Student: The target is an HPr family phosphocarrier protein from a Lachnospiraceae bacterium. Its site mixes greasy side chains with charged ones, so how can an 87-residue minibinder cover the first without stranding the second?

Target: MVQKKVTIKNPTGMNLRPAENLCKVALRYQAHSNFEFNGGTFNLKSILSVLGSSARCGDEITVTCSGPEEQEALDAIIKAIEAGLGE

Starting binder: DIEDDAKILMSKAEEFEEAMDELDDGNPDALDKLAKIAEAFEKLADEIEDSGDDDDDDDEAREELLELADSLYRFAMDVIEMYKKKR

Folding the sequences together gives this model.
Amino acid sequence: MVQKKVTIKNPTGMNLRPAENLCKVALRYQAHSNFEFNGGTFNLKSILSVLGSSARCGDEITVTCSGPEEQEALDAIIKAIEAGLGE
Amino acid sequence: DIEDDAKILMSKAEEFEEAMDELDDGNPDALDKLAKIAEAFEKLADEIEDSGDDDDDDDEAREELLELADSLYRFAMDVIEMYKKKR
Repeated sequence: MVQKKVTIKNPTGMNLRPAENLCKVALRYQAHSNFEFNGGTFNLKSILSVLGSSARCGDEITVTCSGPEEQEALDAIIKAIEAGLGE
Repeated sequence: DIEDDAKILMSKAEEFEEAMDELDDGNPDALDKLAKIAEAFEKLADEIEDSGDDDDDDDEAREELLELADSLYRFAMDVIEMYKKKR
């Protein structure tokens, strides 16, 4: 299990398009991938979960990945978030 | 009726999430389930668009529901394509 904190940088936060982009990254890896925000835990492979988080630009989240590709998944997810999720 | 369409969409979205869990677990039948669910999202988006005769206030909610249905369709198709390439 690996984890890292990251700040959401894209202007619209976890809106529909950024959420799709993030989910697609997580789906590439054999790892259970979640993020924690505001006391909740949200599954990064679930588009409905990511949308329901309501995380916004400037919010800090903790990404946690566990599984055979946990480090690769974490690195890719963090990179995608830092790049702005297609915004 | 927009409320009925929303209930149907959420029911299909739950089926989609279940199929996604099966896919993550390596169940090969999940891709066929996703294809059928994607077709259901497409048909539901068409139904929502065709029912756009309502009053002003419902138009904004209807457009948001339509965008969600279209996005779930596109996301499902992208996932199916992604897993076909993993072979």

Tutor: It approaches with helices 1 and 3. All structures and outcomes here are computed, with no experiment behind them. We compare each variant with the parent, the best design so far.

Student: In the binder, Glu17 hydrogen-bonds to target Ser46, Arg74 sits near target Arg17, and Leu72 and Tyr83 graze target Ile47 and Leu27. Do E17L, L72F, R74Q and Y83H make a better binder?

Tutor: No, a far worse one by prediction, with no reliable pose. Leucine cannot keep that hydrogen bond, but any of the four could be responsible.

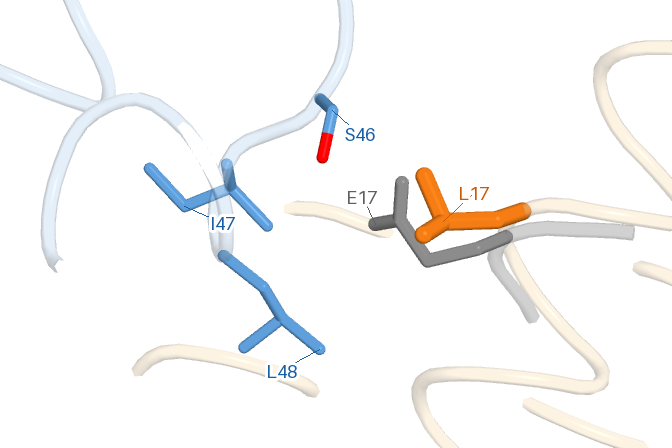
E17L overlaid on the parent's pose near target Ser46, Ile47 and Leu48, with the old side chain gray, the new orange and the target blue. Only one of the repeated predictions is pictured each time, with dashes for its possible hydrogen bonds; the description keeps to bonds found in a majority of the models.

Student: Met82 rests against target Lys24 and Leu27. Does M82Y raise, lower or preserve binding?

Tutor: It lowers predicted binding and leaves the placement uncertain. A rigid ring may fit poorly where methionine can bend.

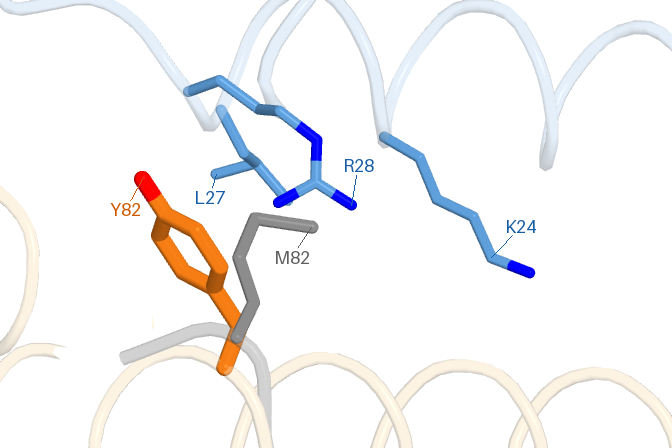
M82Y with target Lys24, Leu27 and Arg28.

Student: Next come E17D, L68Q, R74E and K86Q. Leu68 skims target Leu16 and Leu51, and Lys86 hydrogen-bonds to target Leu27's backbone. How does affinity compare?

Tutor: It is predicted to outperform the parent, and replaces it. Asp17 keeps the bond to target Ser46 and adds others to the backbone of Ile47 and Leu48. Gln68 meets target Leu16, while Gln86 has no steady partner. Glu74 and Glu67 form salt bridges with target Arg17. Turning repulsion into attraction plausibly helps, though no mutation is isolated.

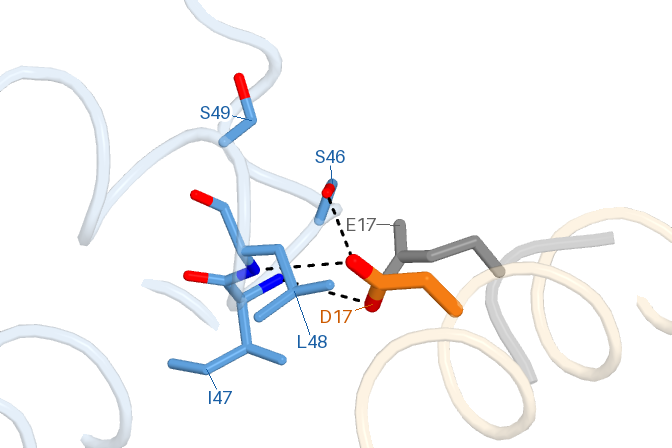
E17D with target Ser46, Ile47, Leu48 and Ser49.

Student: Ala13 touches target Leu48. Does A13I weaken or strengthen the grip?

Tutor: Neither, in the model, so the parent stays. Isoleucine meets the same leucine, and the extra bulk apparently buys nothing.

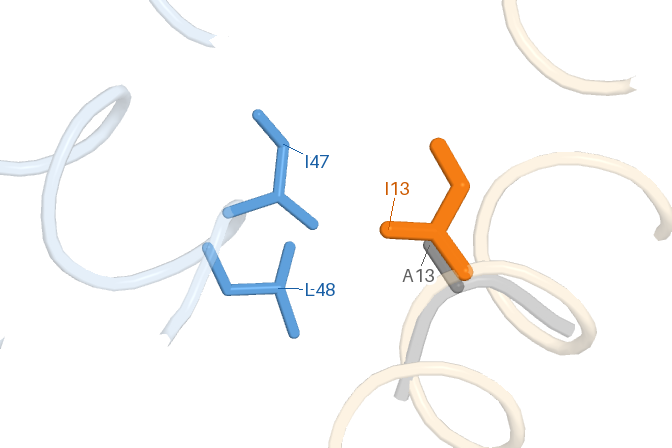
A13I with target Ile47 and Leu48.

Student: Ser71 hydrogen-bonds to target Arg17 and Glu20, and Leu72 contacts target Leu16. Do S71K and L72N reduce binding?

Tutor: Yes, sharply, and the prediction finds no dependable pose. Lysine may crowd and repel target Arg17, while asparagine removes a greasy contact.

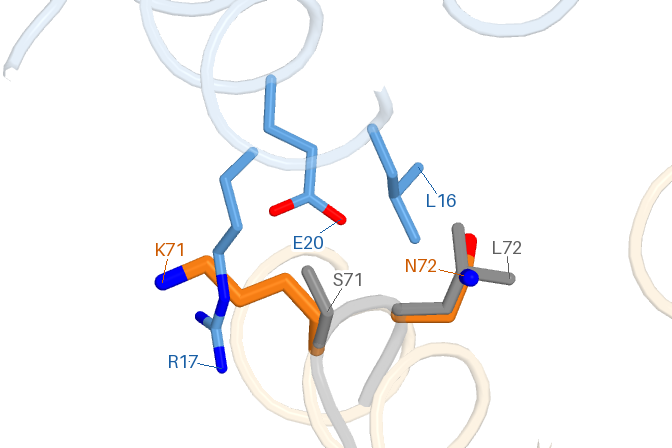
S71K and L72N overlaid near target Leu16, Arg17 and Glu20.

Student: Phe75 lies against target Glu20, Cys23, Lys24 and Ile47. Is the F75Q version better than the parent?

Tutor: No, it is predicted to be much poorer, with no clear placement. A polar amide probably cannot replace the ring's broad nonpolar surface.

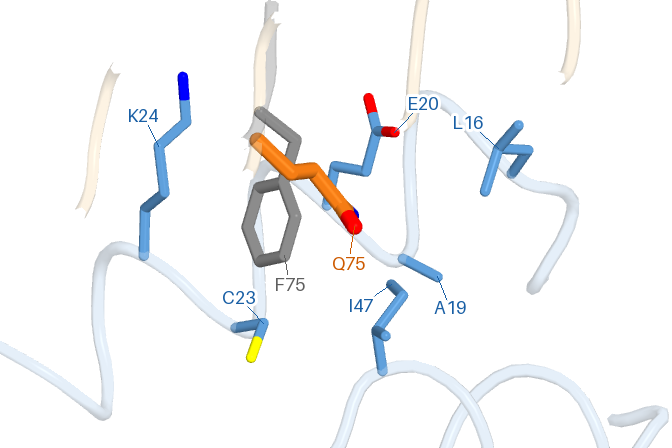
F75Q overlaid near target Glu20, Cys23, Lys24 and Ile47.

Student: Met10 just brushes target Leu48. Does M10L improve the binder?

Tutor: No, it is predicted to be no different and is not kept. Leu10 makes no lasting contact, suggesting a peripheral position.

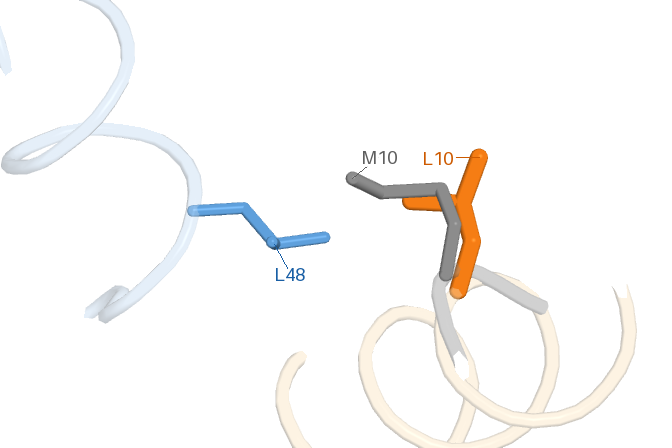
M10L with target Leu48.

Student: Asp78 forms a salt bridge with target Lys24. What do D17E, L72F, F75S and D78N together do to binding?

Tutor: They lower it greatly in the prediction, leaving no credible pose. Losing the ring and that charge pair are both plausible causes.

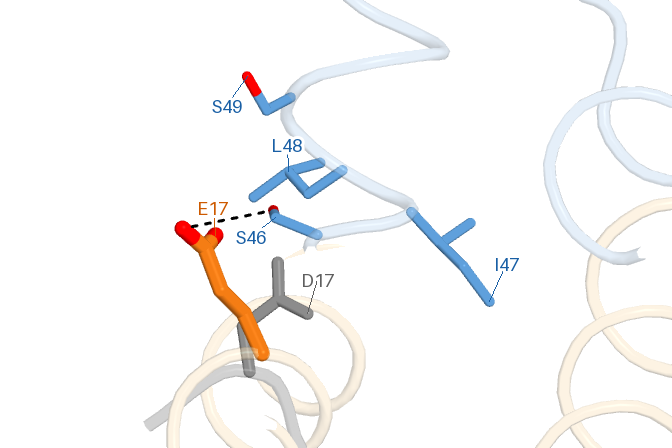
D17E with target Ser46, Ile47, Leu48 and Ser49.

Student: How does a variant with A13K, L72N, F75Y and D78Y compare with the parent?

Tutor: Its predicted affinity falls far short, and its placement is unresolved. Tyrosine keeps a ring at 75, but adds a hydroxyl that may be awkward to bury, and the partner for target Lys24 is gone too.

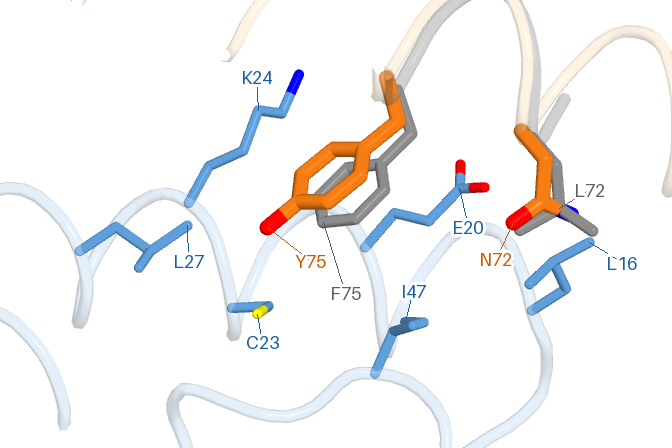
F75Y and L72N overlaid near target Leu16, Cys23, Lys24 and Ile47.

Student: Glu67 pairs with target Arg17. Do A13S, D17E, E67A and F75Y loosen or tighten the grip?

Tutor: They loosen the modelled grip severely, with no trustworthy pose. Tyr75 is again a suspect, but the longer Glu17 might also forfeit aspartate's backbone bonds.

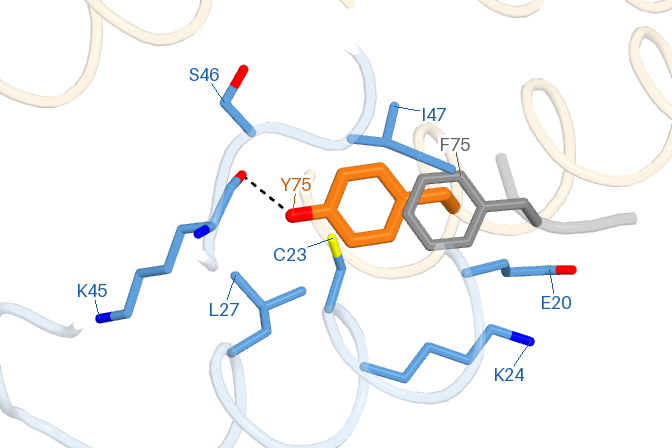
F75Y with target Glu20, Cys23, Lys24 and Ile47.

Student: Does F75K alone, replacing the ring beside target Cys23 and Ile47, reduce binding?

Tutor: Yes, predicted binding drops steeply and no pose is convincing. Even with target Glu20 nearby, a flexible, charged chain seems a poor substitute for the ring.

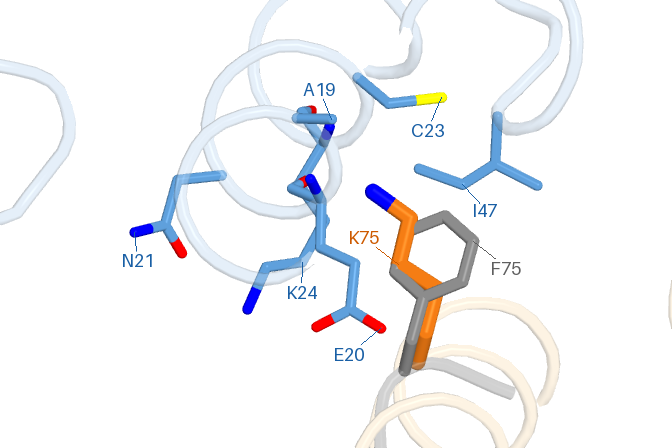
F75K overlaid near target Glu20, Cys23, Lys24 and Ile47.

Student: Asp24 now has no steady partner, and Met82 still meets target Lys24 and Leu27. Is the version with D24E and M82I better?

Tutor: Yes, it is the better predicted binder and becomes the parent. Glu24 forms a salt bridge with target Lys45, probably through its longer reach, and Ile82 nestles against target Lys24 and Arg28. Either mutation could supply the gain.

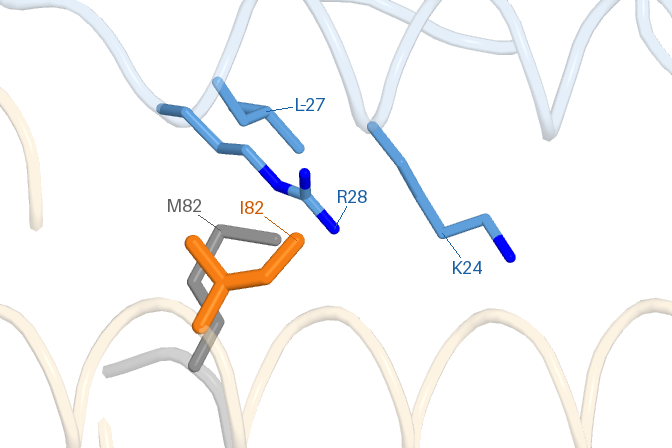
M82I with target Lys24, Leu27 and Arg28.

Student: Gln86 now hydrogen-bonds to the backbone of target Leu27 and Arg28. Do D17T, L72Q, F75I and Q86M make a better binder?

Tutor: No, a much worse one by prediction, without a settled pose. The ring and hydrogen-bonding groups at both ends change together, so the cause is unclear.

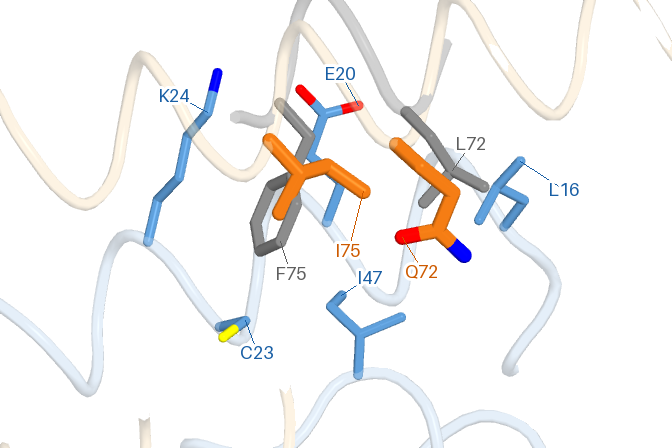
F75I and L72Q with target Leu16, Cys23, Lys24 and Ile47.

Student: Gln68 and Leu72 touch target Leu16, Glu74 pairs with target Arg17, and Ile82 meets target Lys24 and Arg28. Do Q68Y, L72I, E74Y and I82T raise, lower or preserve binding?

Tutor: They lower predicted binding heavily, and the placement is doubtful. Phe75 is intact, so it evidently cannot suffice alone. Crowding and the lost charge pair may contribute.

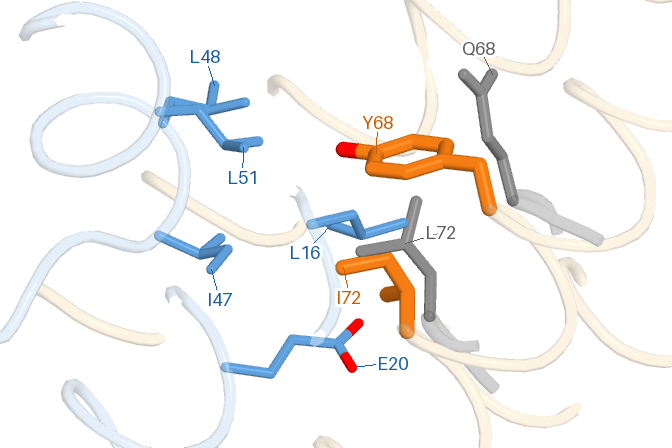
Q68Y and L72I overlaid near target Leu16, Glu20 and Ile47.

Student: E67S replaces an acid paired with target Arg17. How does affinity compare?

Tutor: It closely matches the parent's in the model, so Glu67 stays. The salt bridge disappears, but Glu74 perhaps satisfies that arginine well enough.

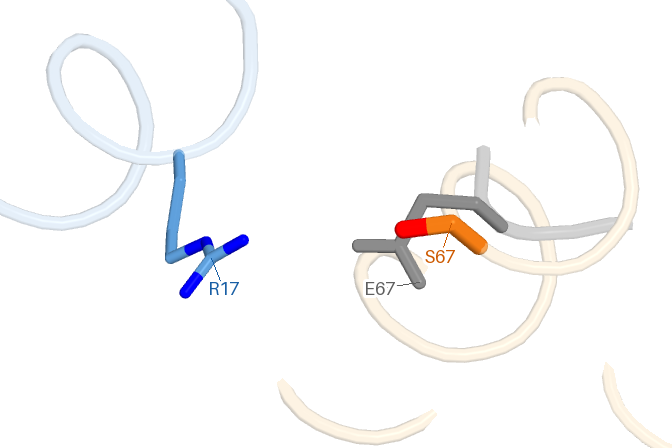
E67S with target Arg17.

Student: Leu23, in helix 1, has no steady target contact. Does L23V weaken or strengthen the grip?

Tutor: It strengthens the predicted grip greatly and is carried forward. Val23 makes no steady contact either, and Asp17 even loses its bond to target Leu48's backbone. The contacts don't explain this, though a shift in the binder's own packing is possible.

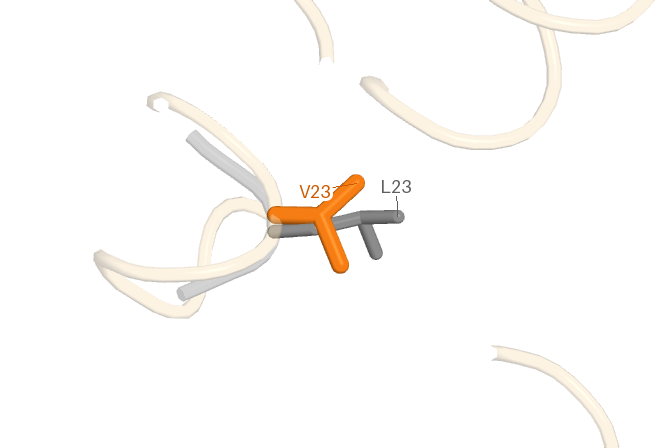
L23V, with no target residue close enough to draw.

Student: Asp55 sits in a binder loop, away from the target. Does D55S reduce binding?

Tutor: No, predicted binding holds, and the parent stays. Serine is likewise out of reach.

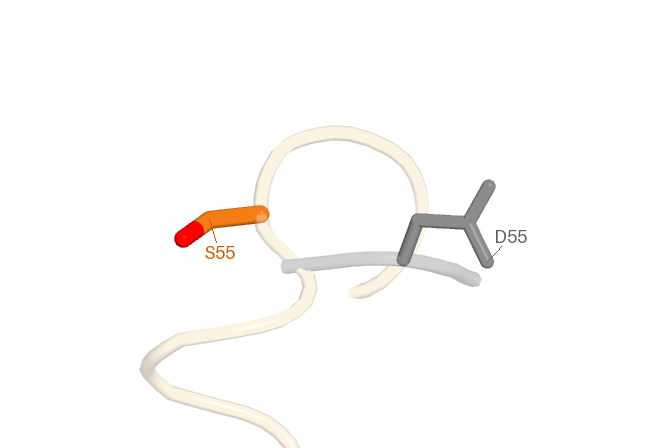
D55S, with the parent overlaid on the new pose and no target residue nearby.

Student: Phe75 still lies by target Cys23 and Ile47, and Tyr83 now leans on target Leu27. Is the version with F75L and Y83I better?

Tutor: No, it is predicted to be far poorer, with no secure pose. Greasiness may not suffice without the rings' shape, though the two mutations cannot be separated.

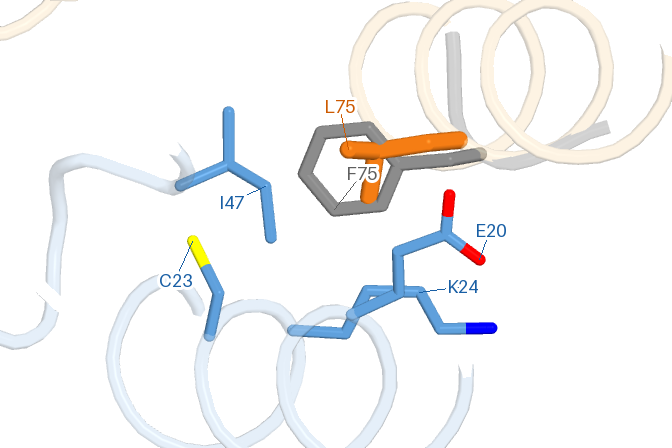
F75L overlaid near target Glu20, Cys23, Lys24 and Ile47.

Student: Which design is best overall?

Tutor: The one carrying E17D, L23V, D24E, L68Q, R74E, M82I and K86Q. It has a confidently modelled interface and is predicted to bind far better than the start.

Final binder: DIEDDAKILMSKAEEFDEAMDEVEDGNPDALDKLAKIAEAFEKLADEIEDSGDDDDDDDEAREELLEQADSLYEFAMDVIEIYKKQR

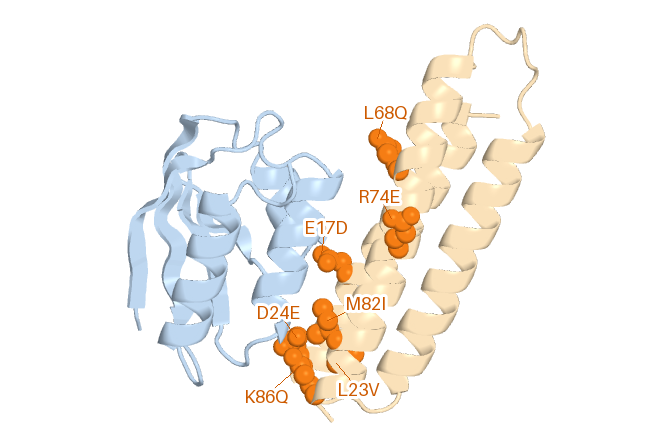
The final complex, with the target pale blue, the binder pale orange and mutated side chains as orange spheres.

Student: So what does this target want?

Tutor: The predictions favor phenylalanine at binder position 75, against target Cys23 and Ile47, since every variant replacing it fares far worse. Around it they favor nonpolar cover, with Leu72 on target Leu16, and Met20, Val79 and Ile82 on target Leu27. Acids at 74, 78 and 24 answer target Arg17, Lys24 and Lys45, while Asp17 and Ser71 hydrogen-bond to target Ser46 and Glu20. Most of these roles are inferred from contacts and combined mutations. Valine is favored at 23 despite lying off the interface, and positions 10, 13, 55 and 67 tolerate the single changes tried. Avoid polar or charged residues at 75, tyrosine at 82 and, probably, positive charge facing target Arg17.